The binding site on the tail fiber assembly protein posed a problem of mixed chemistry. It combined nonpolar isoleucine, alanine and methionine side chains with numerous aspartates and glutamates, and groups that prefer burial had to be met alongside groups that prefer water. An 86-residue helical minibinder was mutated against this surface, with each mutant built on the running best and compared with it. All structures and outcomes described here were predicted by a model, and none was measured in an experiment.

Target sequence: MQYFQDSNGGRFWALDDDVIVRETPAGLEFFDPAGGQHETIPKTLVRVDSLPEPKPAVPQVVSRFQGREAMWQTEYKDRSLFEASEAIIRDSNTPAMYRRAWDELQEFKRDSEMLIAITNMLELTDEDLDKLFILAASIKV

Starting binder sequence: SEEEEREARREFRRELMVLVKKYKELMAQAESPEEKERLIREFEREVIEAWKKNEEVRGLSGLNEEDVMRIAQFMSFFLQMASRLQ

Folding the sequences together gives this model.
Amino acid sequence: MQYFQDSNGGRFWALDDDVIVRETPAGLEFFDPAGGQHETIPKTLVRVDSLPEPKPAVPQVVSRFQGREAMWQTEYKDRSLFEASEAIIRDSNTPAMYRRAWDELQEFKRDSEMLIAITNMLELTDEDLDKLFILAASIKV
Amino acid sequence: SEEEEREARREFRRELMVLVKKYKELMAQAESPEEKERLIREFEREVIEAWKKNEEVRGLSGLNEEDVMRIAQFMSFFLQMASRLQ
Repeated sequence: MQYFQDSNGGRFWALDDDVIVRETPAGLEFFDPAGGQHETIPKTLVRVDSLPEPKPAVPQVVSRFQGREAMWQTEYKDRSLFEASEAIIRDSNTPAMYRRAWDELQEFKRDSEMLIAITNMLELTDEDLDKLFILAASIKV
Repeated sequence: SEEEEREARREFRRELMVLVKKYKELMAQAESPEEKERLIREFEREVIEAWKKNEEVRGLSGLNEEDVMRIAQFMSFFLQMASRLQ
């Protein structure tokens, strides 16, 4: 297999080893072994050594217990991520409706309104959330 | 597809992060309650516009305008609190 990525940071391509690749001033051109050109393959492809490893499927929903326990086990500055989130929720100025919504979550959904808001306010990256949900899904009771 | 929807949500979340960082700094520099209130309204408007941009381009499914308004209001409340507790 020969591997390429679109120079736009786009899709990865895998081509058979018998595909002939020629470099031109306009970009890469691709031919079958008989000499026919594959004109539909983008000239903007750049050769790479391998395809990226497939990422494990990241859970998008975990149970209330799994989510809360994963946050307890996750460090955030000088405390747990759960305690950092609770500090926001338990602040005396936080409207009671938001506090009830947090307390009554039955599942941790990565794309829920509450979780998006809290995790953005704590400045968690997408990578941080990936790790959090992977950890949560591994917790059994 | 679910993968396209997931990527669109990641992009929306990244845009929200940019807005949060911007408005945390602006709120810290604000000199009056009136300026802080204006910044909060602008933040909420920018959150809605970020969602509309991503919905048009990426087709964010699962979040409707009411959901995004709740996100914006929740986040704007915490921005206001953060500026008072510095």

R13M replaced an arginine in binder helix 1 that formed a salt bridge with target D126, hydrogen-bonded to target T119 and the L124 backbone, and lay against target N120 and L129. Computed binding went down sharply, and the mutant could not be placed reliably on the target. Methionine is long but neither charged nor a hydrogen-bond donor, so loss of this polar network was the likely cause.

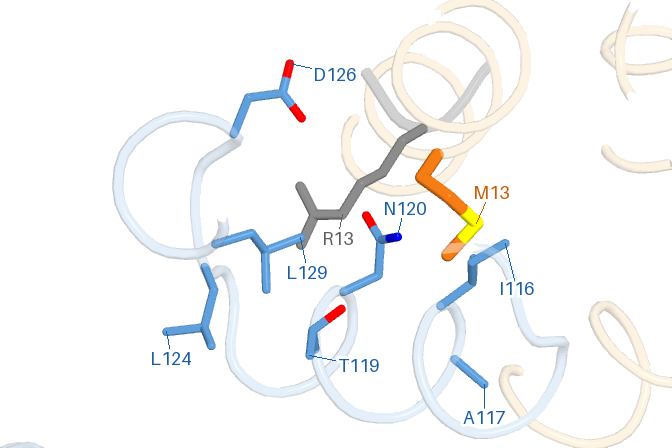
R13M laid onto the earlier pose near target T119, N120, L124 and D126, with the old side chain gray, the new one orange and target residues blue. Only one of the repeated predictions is pictured each time, with dashes for its possible hydrogen bonds; a bond that most other predictions lack is treated as absent in the text.

V20R put a long, charged side chain in place of a helix 1 valine that rested on target M121. The mutant scored below the starting design, and its pose was uncertain. Arginine was probably a poor match for the nonpolar methionine, even with the target's acidic E123 nearby.

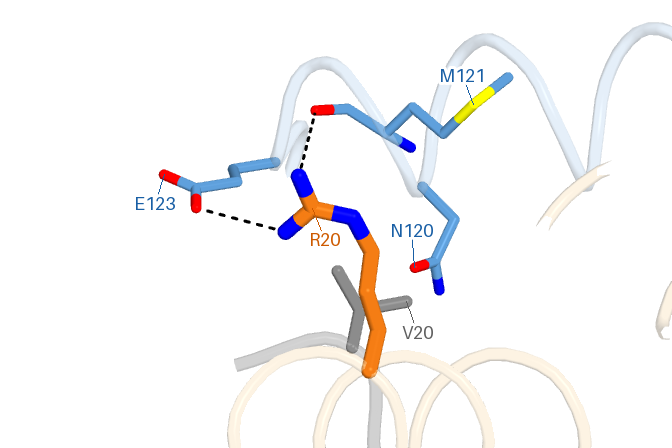
V20R with target N120, M121 and E123.

F74Q+M75A+F78Y altered the nonpolar face of binder helix 3. F74 had contacted target Y98, M114, A117 and I118, M75 target A117 and M121, and F78 target I88 and M121. The combination was predicted to be strongly deleterious, and no dependable pose emerged. Making this face smaller and more polar presumably cost hydrophobic burial, although the three contributions could not be separated.

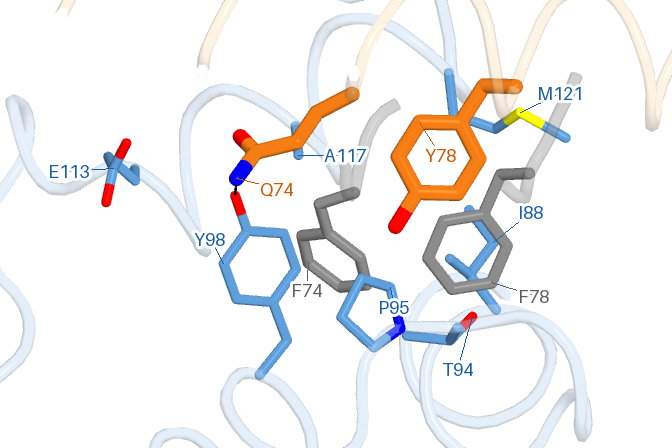
F74Q+F78Y with target I88, Y98, A117 and M121.

L16I moved the branch point of a helix 1 side chain that only grazed target I116 and N120. Computed binding went down. The isoleucine grazed N120 alone, and binder R13 gained a hydrogen bond to that target residue while binder M17 lost its backbone hydrogen bond to it. Binder D67 also parted from target E113. The β-branched residue may have shifted how the helix was seated.

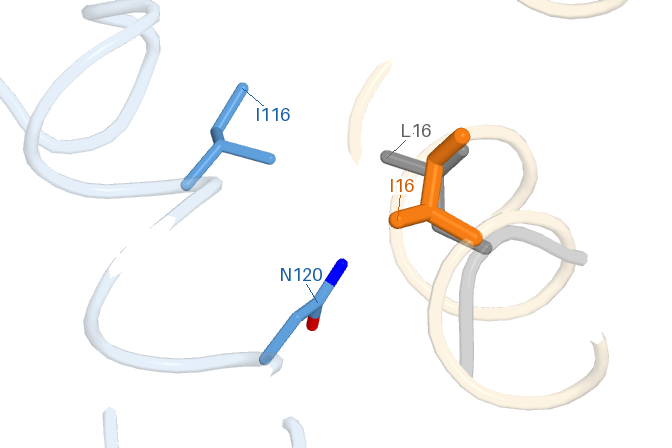
L16I with target I116 and N120.

V20A shortened the binder valine that lay against target M121. This mutant scored below the starting design and had no well-defined binding mode. Together with V20R, it suggested that the position needed a nonpolar side chain with enough bulk to cover the methionine.

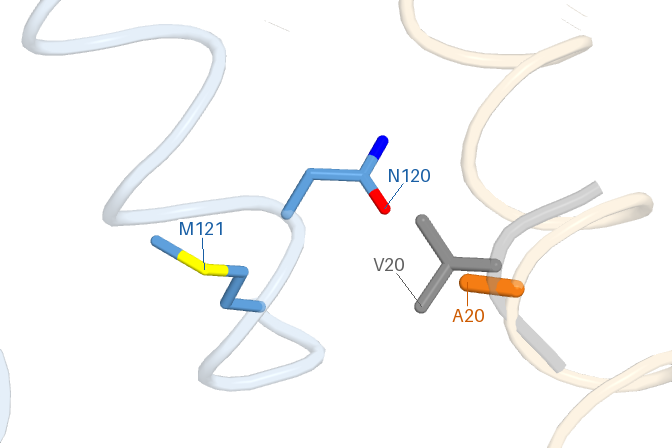
V20A with target N120 and M121.

K24E+L79Q changed two binder residues around target M121. K24 had hydrogen-bonded to its backbone and paired with target E123, while L79 had packed against it. Computed binding fell steeply, leaving the pose unresolved. The charge reversal plausibly turned a salt bridge into repulsion, and glutamine may have spoiled a nonpolar contact, but neither mutation was tested alone.

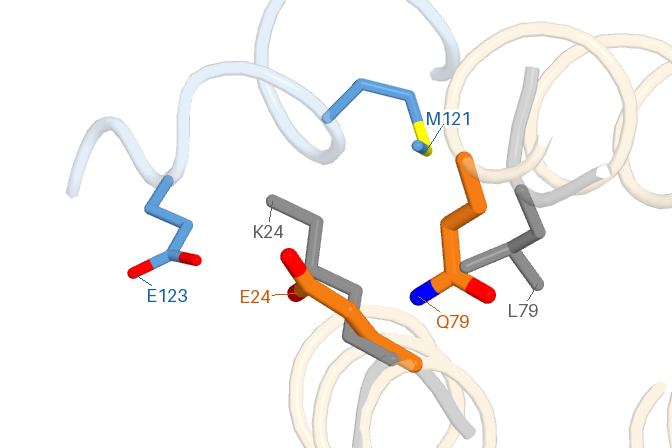
K24E+L79Q laid onto the earlier pose, with target M121 and E123.

L16E+N54A+M81I spanned three binder helices. L16 had brushed target I116 and N120, N54 had no persistent target contact, and M81 had leaned on target D91. The set was predicted to be deleterious. No reliable complex was obtained, so the contacts could not show which mutation mattered; an added carboxylate near an acidic surface was one possibility.

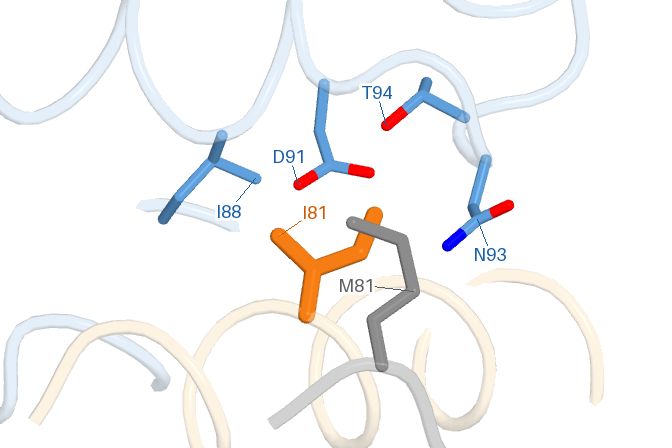
M81I with target I88, D91, N93 and T94.

D67Q neutralized a helix 3 aspartate that sat against target E113, close to a charge of the same sign. Computed binding went up markedly, and the mutant became the running best. Q67 stayed against E113 and now hydrogen-bonded to it, so a repulsion had probably become an attraction. Elsewhere, binder R10 gained a salt bridge to target D111 and binder R13 a hydrogen bond to the target T119 backbone, although binder V20 and L79 lost contact with target M121.

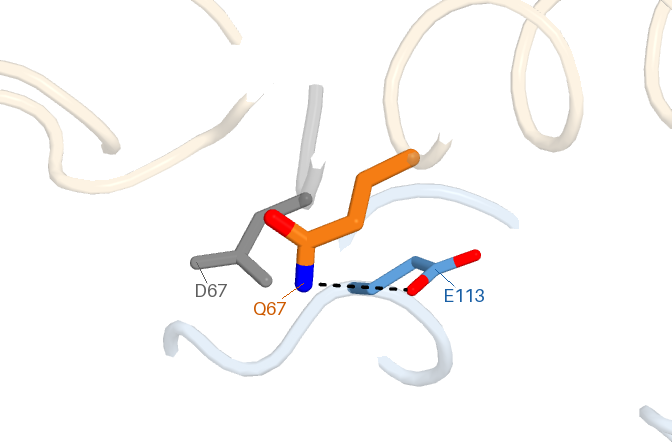
D67Q with target E113.

F78I exchanged the binder ring that lay on target I88 and M121 for a smaller aliphatic group. The mutant scored above the running best, and F78I was carried forward with D67Q. I78 kept both partners, while binder R10 gained contact with target D126 and a salt bridge to target D130 but lost a hydrogen bond to target Q60. Isoleucine may have fitted the patch more easily, though the unchanged local contacts did not establish this.

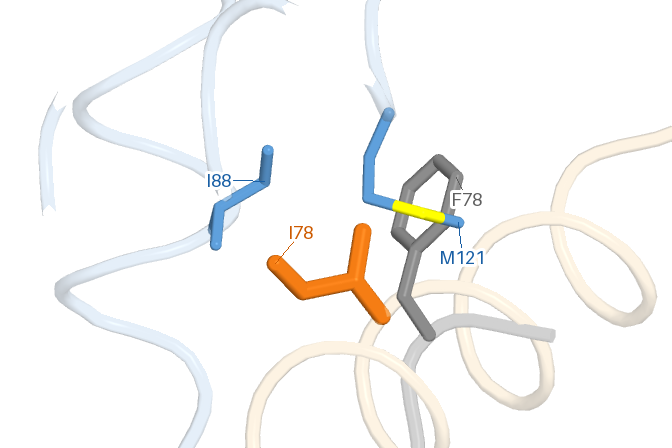
F78I with target I88 and M121.

L16Q+F74N introduced amides at binder L16, which skimmed target I116 and N120, and binder F74, which covered target I88, Y98, M114, A117 and I118. The pair was predicted to be highly deleterious and gave no trustworthy pose. Removal of the broadly packed ring seemed the likelier cause, but L16I had shown that position 16 was also sensitive.

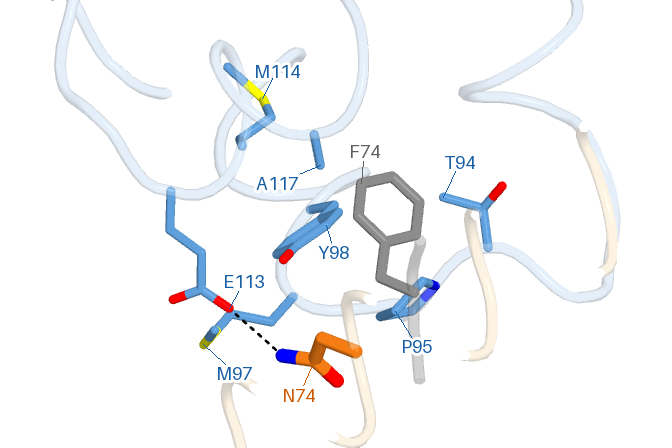
F74N with target P95, Y98, M114 and A117.

L85Q replaced a leucine near the binder's C terminus that made no lasting contact with the target. It was predicted to be neutral and was not retained. The glutamine likewise found no partner, consistent with a position outside the interface.

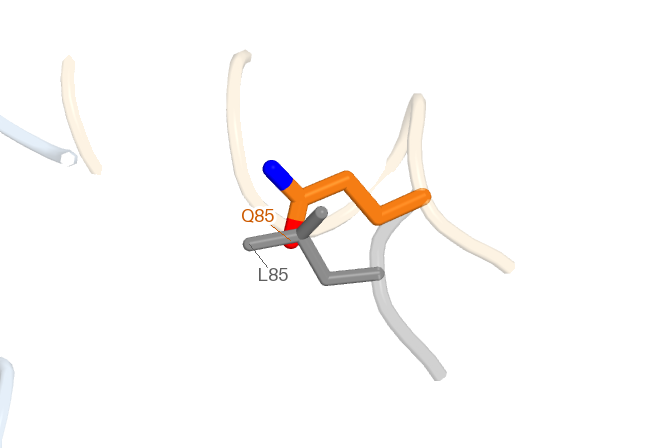
L85Q, with no target residue close enough to be drawn.

W51R substituted a cation for the helix 2 tryptophan that lay against target E113 and I116. The mutant scored far below the running best. R51 did not engage the target, and the binder lost the contacts of F43 with target M121, L63 with target E113 and I71 with target A117, despite a new salt bridge from R70 to target E113. The aromatic ring had probably helped to support the surrounding packing.

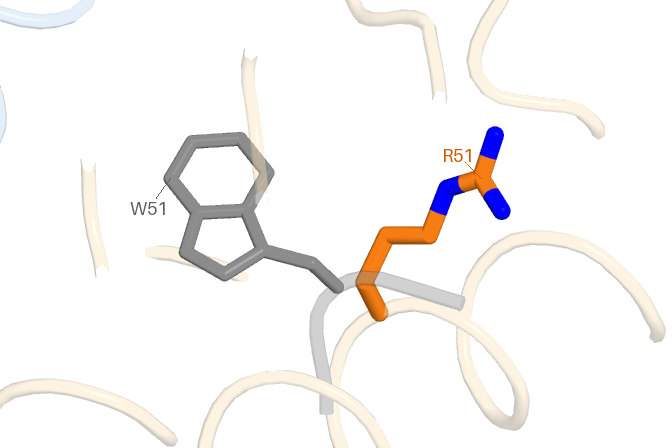
W51R with the old binder laid onto the new pose and no target residue close enough to be drawn.

R9N+R13L+L16M modified binder helix 1. R9 had paired with target D111, R13 had engaged target T119, L124, D126 and L129, and L16 had lightly touched target I116 and N120. Computed binding went down greatly, and the binder's placement became uncertain. The loss of both salt bridges offered an explanation in line with R13M, without isolating any one mutation.

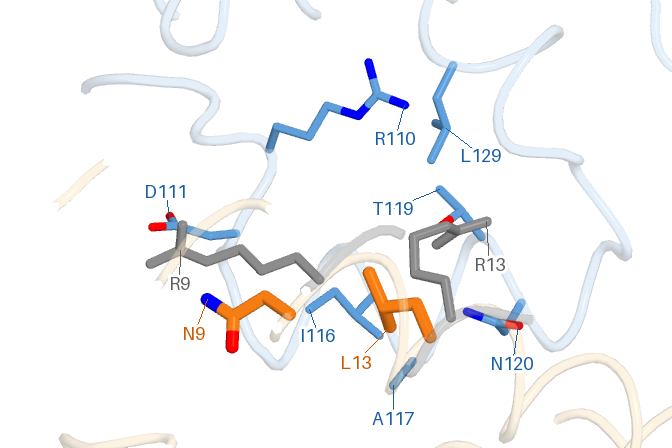
R9N+R13L laid onto the earlier pose, with target D111, T119, N120 and L129.

L16W+V20A+L63Y redistributed bulk on the binder. L16 had been at the fringe of target I116 and N120, V20 against target N120 and M121, and the loop residue L63 against target E113. The combination was predicted to be strongly deleterious. W16 packed against target I116 and A20 still reached target M121, but Y63 only skimmed target D111 and I116. Binder W51 lost its target contacts and binder I71 left target A117, suggesting that the new rings displaced existing packing.

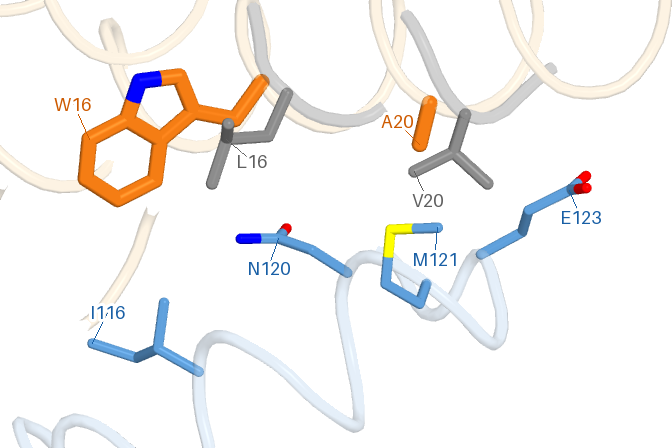
L16W+V20A with target I116, N120, M121 and E123.

R13T placed a short, hydroxyl-bearing residue where the binder arginine had bonded to target T119, L124 and D126 and rested on target L129. It scored far below the running best. T13 made only glancing contact with target N120 and D126, and although binder Q67 and R70 gained bonds to target E113, packing was lost elsewhere. Since methionine had also fared badly, the position appeared to require reach and a charged, hydrogen-bonding tip together.

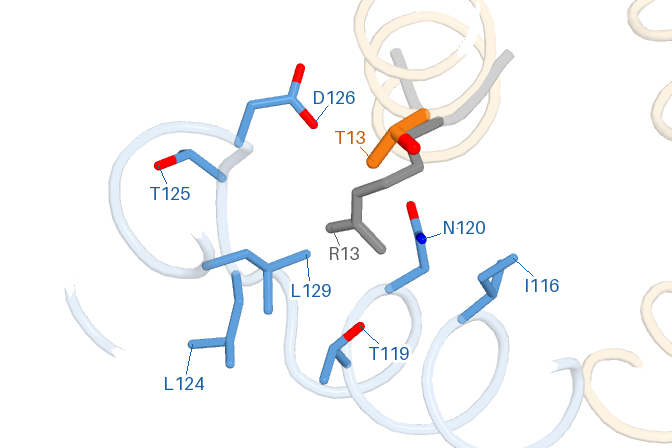
R13T with target T119, N120, L124, D126 and L129.

F77E+L85Q made helix 3 more polar. Binder F77 had lain on target D91, N93 and T94, whereas L85 had no regular partner. Computed binding went up, and both mutations entered the running best. E77 merely brushed target N93, Q85 stayed clear of the target, and binder F74 gained contact with target T94. Because L85Q alone had been neutral, F77E was probably responsible. A large ring may have been ill suited to this polar target loop, as the glutamate formed no bond that explained the gain.

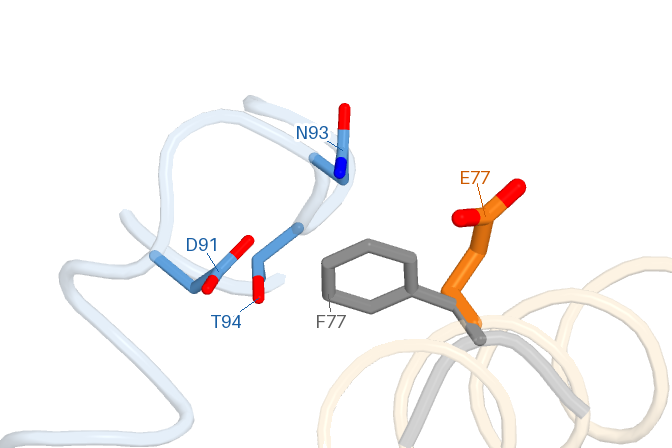
F77E with target D91, N93 and T94.

W51F+Q73N+A82L reduced the binder ring that touched target E113 and I116 and changed two helix 3 residues lacking stable target contacts. The set was predicted to be beneficial, and all three mutations were kept. F51 lightly touched target I116, L82 just reached target M121, and N73 remained unengaged. Binder R10 gained a salt bridge to target D126, and binder R13 engaged target T119 more fully. No single mutation could be credited, but phenylalanine seemed to preserve the support that arginine had not provided at position 51.

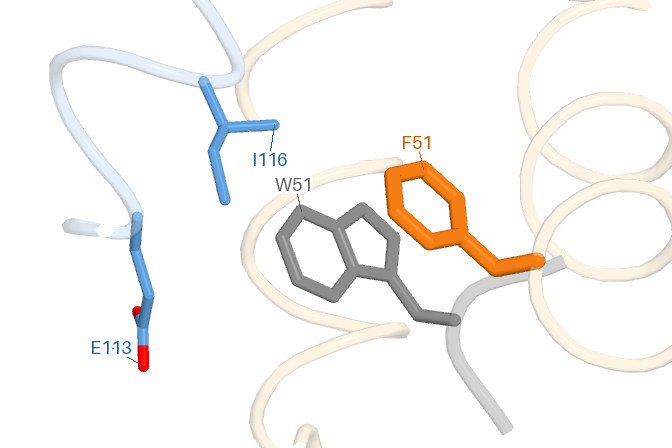
W51F with target E113 and I116.

F74R+I78L replaced binder F74, then in contact with target I88, T94, P95, Y98, A117 and I118, and binder I78, which met target I88, A117, I118 and M121. Computed binding dropped sharply. R74 paired with target E113 and lay on target Y98 and M114, and L78 retained target I88 and M121, but neither packed against target A117 or I118. Binder R84 also lost its salt bridge to target D91. The new ion pair apparently could not repay the lost nonpolar burial.

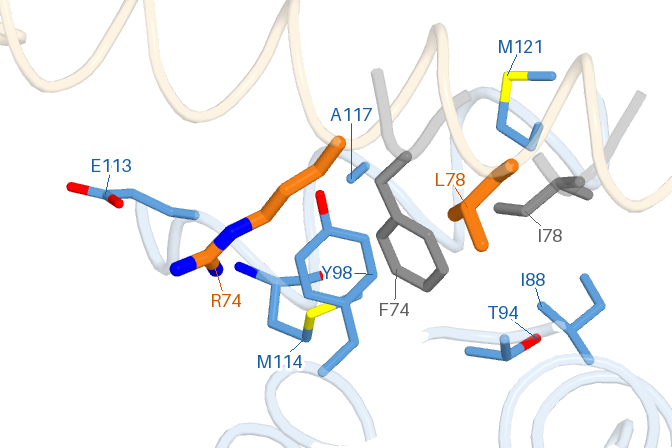
F74R+I78L with target I88, Y98, E113, M114 and M121.

E11K reversed the charge of a helix 1 glutamate with no sustained target contact. The mutant scored about level with the running best and was not adopted. K11 also stayed off the target, while binder L16 gained contact with target N120 and binder R10 approached the like charge of target K55. Added positive charge seemed to offer little without an acidic partner in reach.

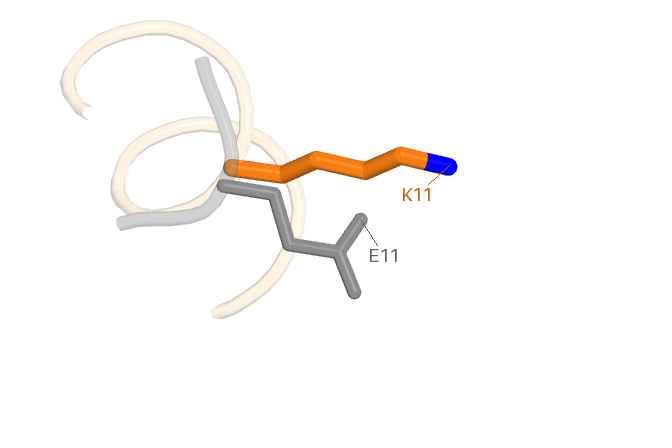
E11K, with no target residue near enough to be shown.

The best design overall carried W51F+D67Q+Q73N+F77E+F78I+A82L+L85Q. Its computed binding was far above that of the starting design, and its interface was predicted with confidence.

Final binder sequence: SEEEEREARREFRRELMVLVKKYKELMAQAESPEEKERLIREFEREVIEAFKKNEEVRGLSGLNEEQVMRIANFMSEILQMLSRQQ

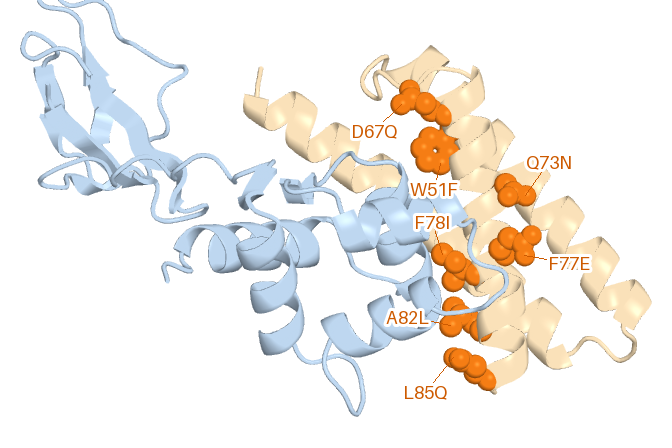
The final complex, with the target pale blue, the binder pale orange and side chains that differ from the start as orange spheres.

The predictions favored a binder that covered the target's nonpolar patch, around I88, A117, I118 and M121, with nonpolar side chains. Binder F74 spread an aromatic ring across the patch, isoleucine was preferred to phenylalanine at position 78, and V20, F43, M75 and L79 surrounded target M121. Valine was favored over alanine or arginine at binder position 20, an aromatic residue over arginine at 51, and every mutant that replaced L16 scored lower.

Around this patch, the predictions favored well-placed partners for the target's acidic residues. Binder R13 reached target T119, L124 and D126, and neutral Q67 suited target E113 much better than aspartate did. In the final model, salt bridges joined binder R10 to target D126, E127 and D130, K24 to target E123, R70 to target E113, and R84 to target D91, although these were not tested individually. Glutamate appeared preferable to phenylalanine at binder position 77, on the rim. The predictions argued against replacing R13, pressing a carboxylate against a target carboxylate, and combinations that put polar or charged groups on the nonpolar face of helix 3, even when a new salt bridge resulted.